# Binding an aldolase/citrate lyase family protein

This site poses two chemical problems: strand edges need backbone hydrogen-bond partners, while nonpolar side chains lying among charged ones need covering. The target is an aldolase/citrate lyase family protein from uncultured Campylobacter sp., possibly a single domain of it, and its partner is a 64-residue minibinder. All structures and effects on binding are computed, not measured, and reflect how a model judges the interface.

Target sequence: MNINEFEMIDVLKRLKNEYGVFELKAEFEAEGSRMEEMMRLRDIANRADLPIILKIGGAEAVTDIYNGIILGVEGLIAPMVETPYAVYKYLGVIENLINPDNRDYIDFAINIETKTAVENIDEILKLEKISLLRSITFGRSDFAQSCGLAKKNVDNEKIL

Starting binder: MSEEKAKEILEALKAILAALEAGEEKVKPKVGEGPFSLSRRTLLPDTDGPKIYQDSPIEMTVDL

Predicted complex (target, then binder):
Amino acid sequence: MNINEFEMIDVLKRLKNEYGVFELKAEFEAEGSRMEEMMRLRDIANRADLPIILKIGGAEAVTDIYNGIILGVEGLIAPMVETPYAVYKYLGVIENLINPDNRDYIDFAINIETKTAVENIDEILKLEKISLLRSITFGRSDFAQSCGLAKKNVDNEKIL
Amino acid sequence: MSEEKAKEILEALKAILAALEAGEEKVKPKVGEGPFSLSRRTLLPDTDGPKIYQDSPIEMTVDL
Repeated sequence: MNINEFEMIDVLKRLKNEYGVFELKAEFEAEGSRMEEMMRLRDIANRADLPIILKIGGAEAVTDIYNGIILGVEGLIAPMVETPYAVYKYLGVIENLINPDNRDYIDFAINIETKTAVENIDEILKLEKISLLRSITFGRSDFAQSCGLAKKNVDNEKIL
Repeated sequence: MSEEKAKEILEALKAILAALEAGEEKVKPKVGEGPFSLSRRTLLPDTDGPKIYQDSPIEMTVDL
């Protein structure tokens, strides 16, 4: 590692411990990232005790999923899943590509970031195999503004 | 990674840290369209299915 990479680790530790940063969200298609750079990022994240969640190129991006397994990422996130059908397809890929014995070591996730996704959330949560997903994340800042979710103020719920 | 790329990322991370130290509640530094971002989210209580998180107002993109 070079001096700038060592300093990254220190800055990331401060962001984690002092400001609530809990993971790196990475993707291959943005800005031409390569496996070599992603492997270095993996080492830096490990030294900062931060997991990586990999955003795949689509619900059925087999190559990205395979590379995520090689990198040993803690999570996979499917973009652009706004309908029950899109989520159903992602769940199908998890079942077909990931051995059942290995599924517990990878957090499969989606983000709810659009009004369409919110309107469908109840149906998405009722999918038979929805338990294959470990997490769903709401994009509060942009999401609340576009959808007027102020009356559903989840920040006021007790979180222990 | 190259020393030049590492320096670019480090400068972006330092800018994010400085903004947070200044007490900015919404930090969206424009750091280019990098291959990763930093997540800050809160776990919401009591789901029978997947864990449900709410993202912080801080979404950070760092250029590689």

Each binder mutant is built on and compared with the reference, the best design so far.

## The second strand and the helix

What does Y53F do on the binder's second strand?

Prediction: Stability is essentially unchanged. Both rings rest against target S135 and T137, and the backbone still pairs with I136 and F138, suggesting the hydroxyl is dispensable. The starting design remains the reference.

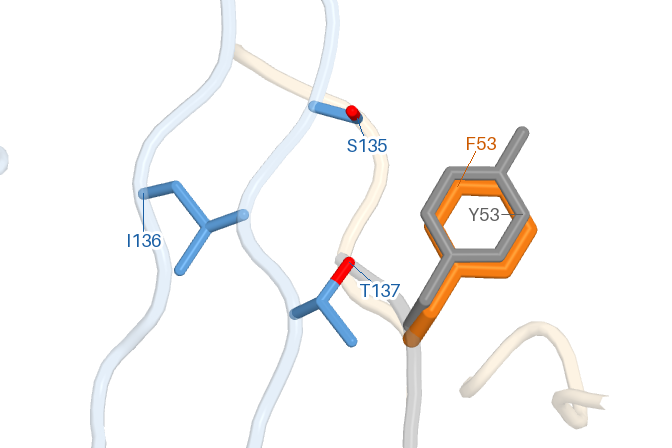
Y53F beside target S135, I136 and T137, with the old side chain gray, the new orange and target residues blue. Each close-up shows one of several predicted models, with close polar atoms joined by dashes; some don't hold up in repeat predictions, and the text doesn't count them.

Does A6V, in the helix, alter stability?

Prediction: No real shift is expected, and alanine stays. Alanine only grazes the target, whereas valine meets its N4 and E5. Gains may be offset elsewhere, as binder M1 loses a backbone hydrogen bond to target E5.

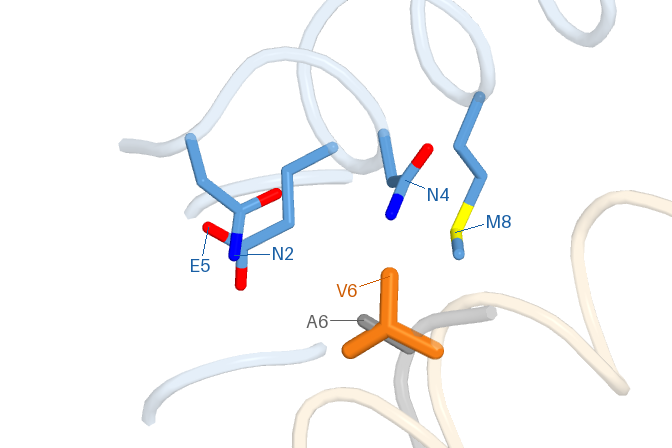
A6V near target N2, N4, E5 and M8.

What follows from G34K in a loop with D55S on the second strand?

Prediction: The pair is modelled as neutral and is dropped. The lysine gains only a glancing contact with target E29. Serine loses packing against target T137 but preserves the backbone bond to F138, which requires no particular side chain.

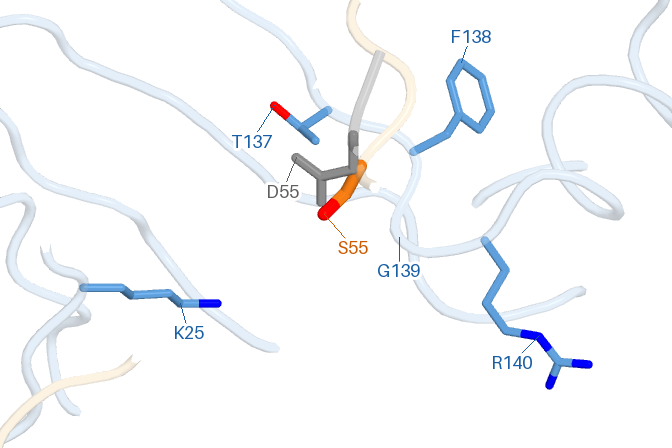
D55S with target T137, F138 and G139.

How does the helix respond to K14Q?

Prediction: The complex should be about as stable, so lysine stays. Its salt bridge to target E7 disappears and glutamine merely brushes V11, implying that this charge pair contributes little.

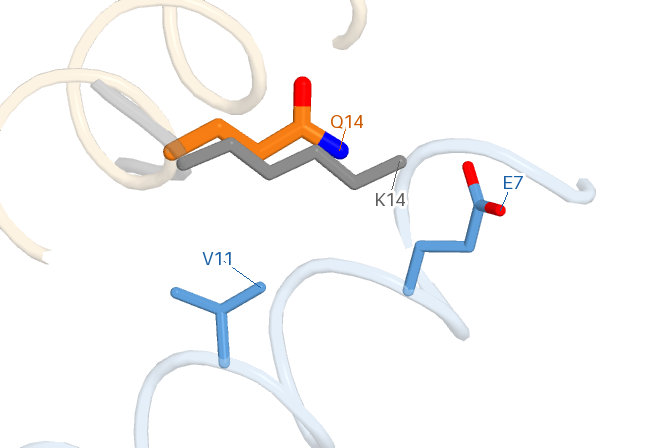
K14Q beside target E7 and V11.

## Both strands and the connecting loop

What happens with P45L on the first strand and Q54H on the second?

Prediction: Computed stability holds level, and neither substitution is kept. Proline scarcely reaches target K158, while leucine settles against V154. Histidine leaves target V154 for S141, so one residue may simply take over from the other.

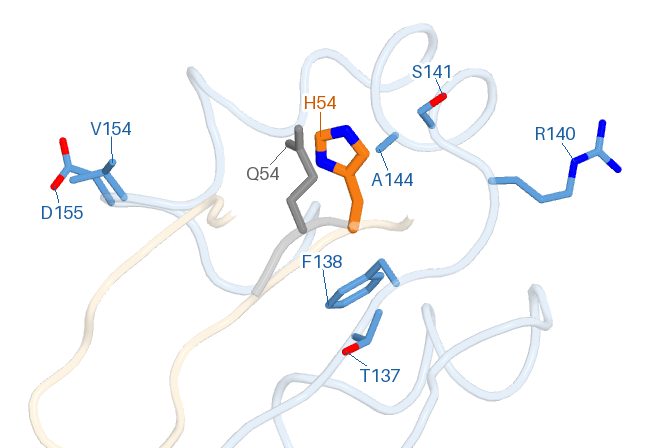
Q54H near target R140, S141 and V154.

How does first-strand R41Q fare alongside Q54M?

Prediction: This mutant is expected to match the reference, which stands. Glutamine still touches target F22 but lacks arginine's salt bridge to E23 and hydrogen bond to T137. Methionine exchanges target V154 for R140 and F143. These changes could cancel, or each could matter little.

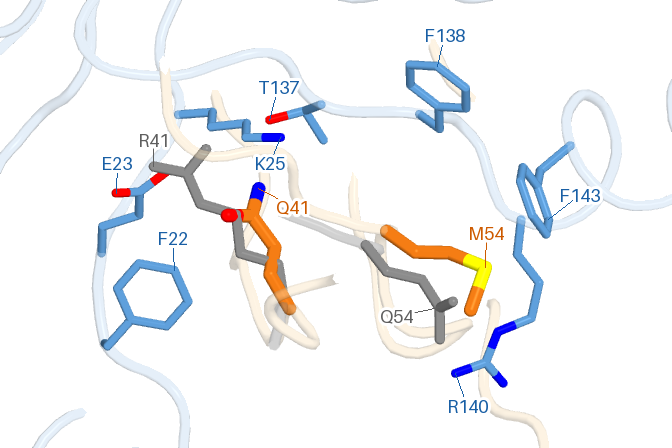
R41Q and Q54M with target F22, E23, T137, R140 and F143.

What does P50I do in the loop before the second strand?

Prediction: It neither stabilizes nor destabilizes the modelled complex, and proline stays. Isoleucine retains contact with target I130, S135 and I136, losing L133. Either nonpolar side chain appears adequate.

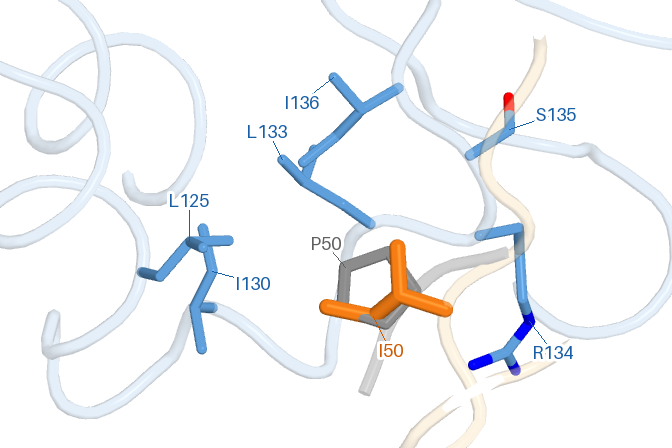
P50I among target I130, L133, S135 and I136.

## Side chains of the helix and first strand

What comes of combining the helix substitutions E3R and E21Q?

Prediction: Little change is expected, and both are set aside. Position 3 goes from a marginal contact to a backbone hydrogen bond with target N4. Position 21 trades its salt bridge with target R14 for packing against Y19, so that bridge seems replaceable in this combination.

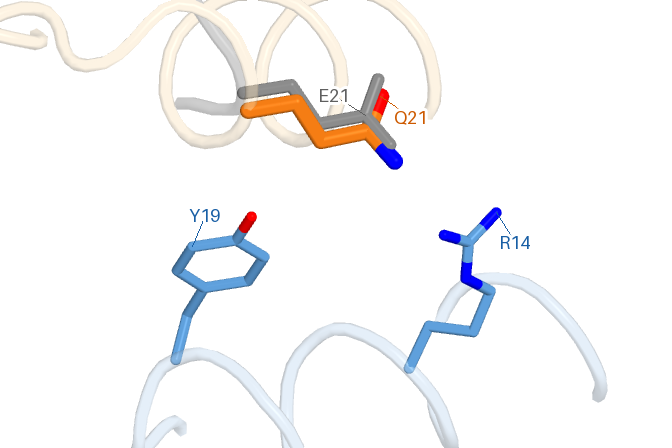
E21Q beside target R14 and Y19.

And if K14E reverses a helix charge?

Prediction: Stability is about the same, leaving the reference in place. A salt bridge with target E7 becomes a meeting of like charges. Together with K14Q, this suggests that charge matters little here, perhaps because water screens it.

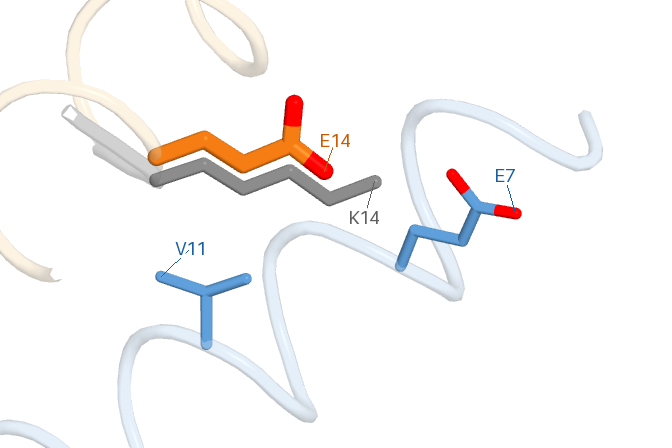
K14E near target E7 and V11.

What is the effect of L44F on the first strand?

Prediction: The computed effect is negligible, and leucine stays. Leucine lies against target V154, while phenylalanine finds no lasting partner, so that contact is probably peripheral.

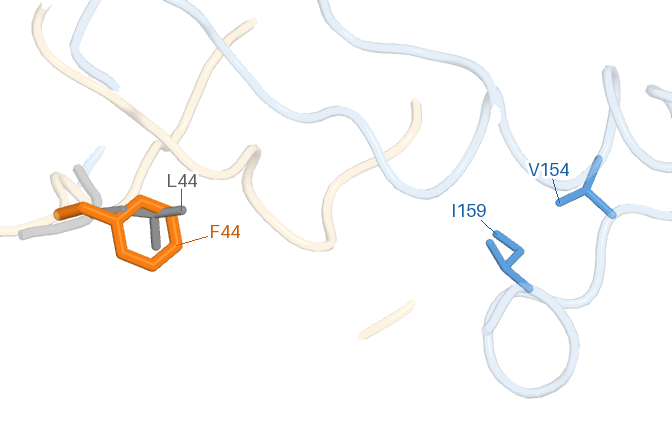
L44F with target V154 and I159.

Does L20I, swapping isomers in the helix, matter?

Prediction: It is predicted to destabilize the complex and is discarded. Both residues touch target Y19, so contacts alone do not explain the loss. Isoleucine branches closer to the backbone and may suit this helix less well.

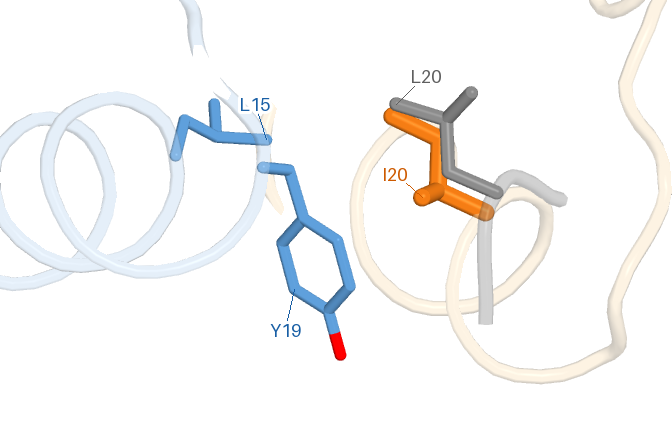
L20I beside target L15 and Y19.

What do P45E and D46E do together on the first strand?

Prediction: They are predicted to stabilize the complex, and this mutant becomes the reference. Where proline only skims target K158, glutamate lies against L149; position 46 has no steady contact before or after. Binder P35 also reaches target L41, although some packing elsewhere is lost. Replacing proline restores a backbone NH and might ease the strand's geometry, but neither substitution can be credited alone.

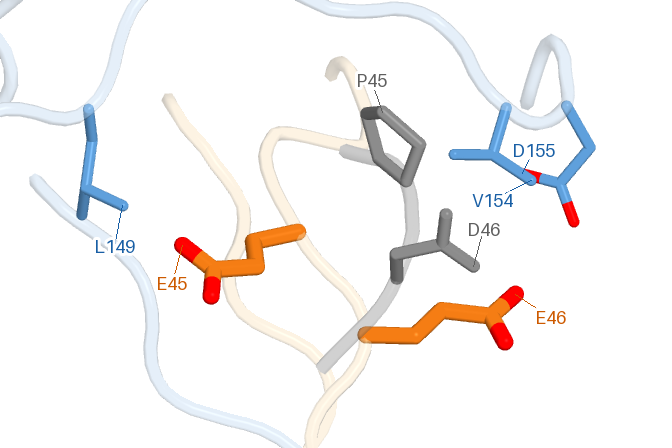
P45E and D46E near target L149, V154 and D155.

How does the helix take L13F together with L20I?

Prediction: Destabilization is expected, so neither is retained. Phenylalanine adds target V11 to leucine's contacts with M8 and L12, while isoleucine remains against Y19. Since L20I is unfavorable by itself, it may account for the loss, leaving the effect of L13F uncertain.

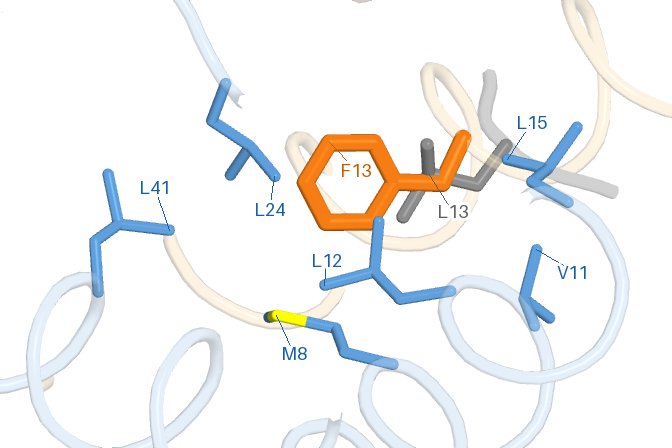
L13F among target M8, V11 and L12.

What about K5E, early in the helix?

Prediction: The substitution is predicted to stabilize the complex and joins the reference. Lysine hardly touches target E37, and glutamate puts a like charge near it, which does not explain a gain. Binder R40 regains contact with target V21. Glutamate may also suit the partial positive charge at the helix's amino end.

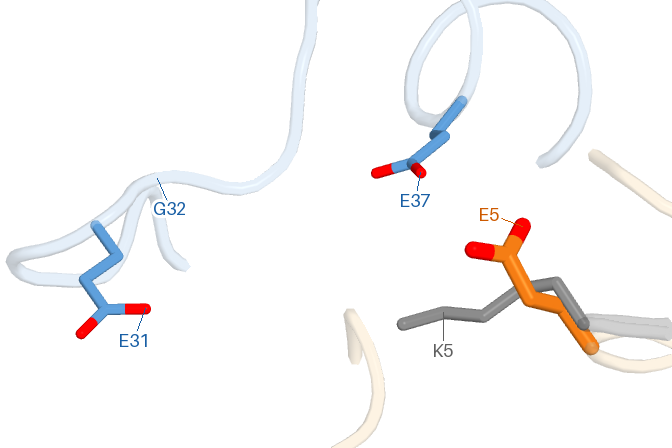
K5E near target E31, G32 and E37.

## The loop after the helix and the second strand

What does K26P do in the loop following the helix?

Prediction: A more stable complex is predicted, and proline is carried forward. Neither residue makes steady contact with the target, so the cause is presumably indirect. Proline might restrict the loop to a useful shape.

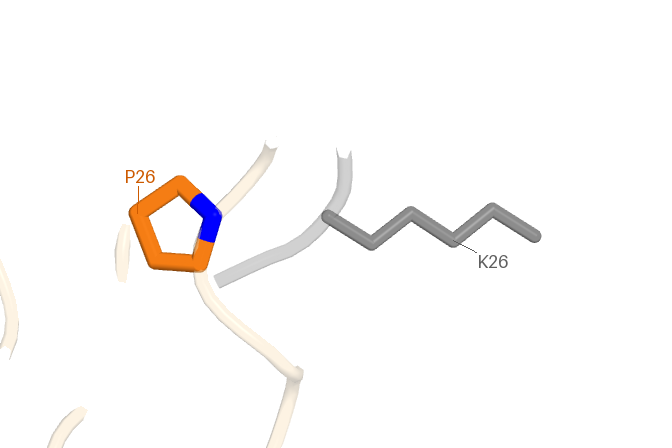
K26P, with no target residue close enough to be drawn.

What happens when E25R in that loop accompanies D55N on the second strand?

Prediction: The pair is predicted to destabilize the complex greatly and is rejected. Position 25 has no steady target contact either way. Asparagine keeps the backbone bond to target F138 and adds packing against G139, but binder Q54 loses hydrogen bonds to the backbone of target F138 and S141. That loss may contribute, though neither substitution is isolated, and the earlier tolerance of D55S argues against a strict need for aspartate.

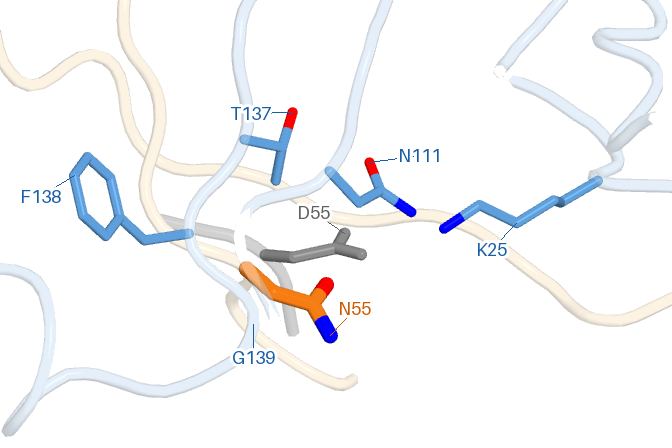
D55N with target T137, F138 and G139.

## The interface as a whole

The best design carries K5E, K26P, P45E and D46E, and its complex is predicted to be far more stable than the starting one.

Final binder: MSEEEAKEILEALKAILAALEAGEEPVKPKVGEGPFSLSRRTLLEETDGPKIYQDSPIEMTVDL

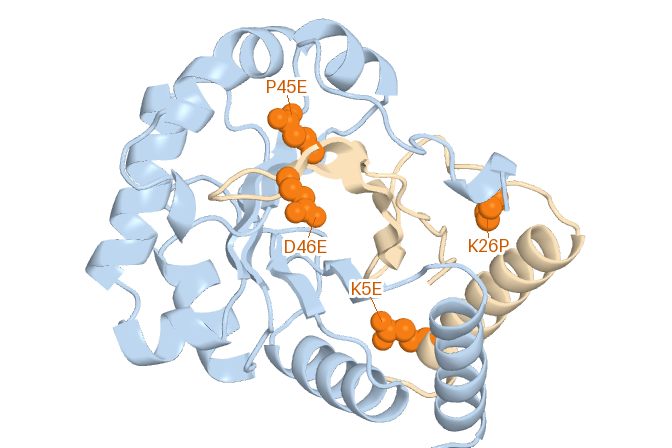
The final complex, with the target pale blue, the binder pale orange and side chains that differ from the start as orange spheres.

The predictions favor a binder that pairs with two target strand edges. Binder S37 and S39 bond to the backbone of target F22, E23 and K25, while binder K51, Y53 and D55 pair with target R134, I136 and F138. Alongside, binder Q54 offers a polar amide to the target backbone, I52 supplies nonpolar packing, position 53 accepts tyrosine or phenylalanine, and position 50 accepts proline or isoleucine.

On the helix, aliphatic I9, L10, L13, L17 and L20 cover the target face around M8, V11, L12, L15 and Y19, while the binder's aromatic F36 covers target L24, A26 and L41. Most of these roles rest on modelled contacts alone.

Outside this core, the predictions favor glutamate at binder position 5, proline at 26, and glutamates together at 45 and 46, with little dependence on the salt bridges probed. They disfavor isoleucine at 20 and, most strongly, E25R combined with D55N.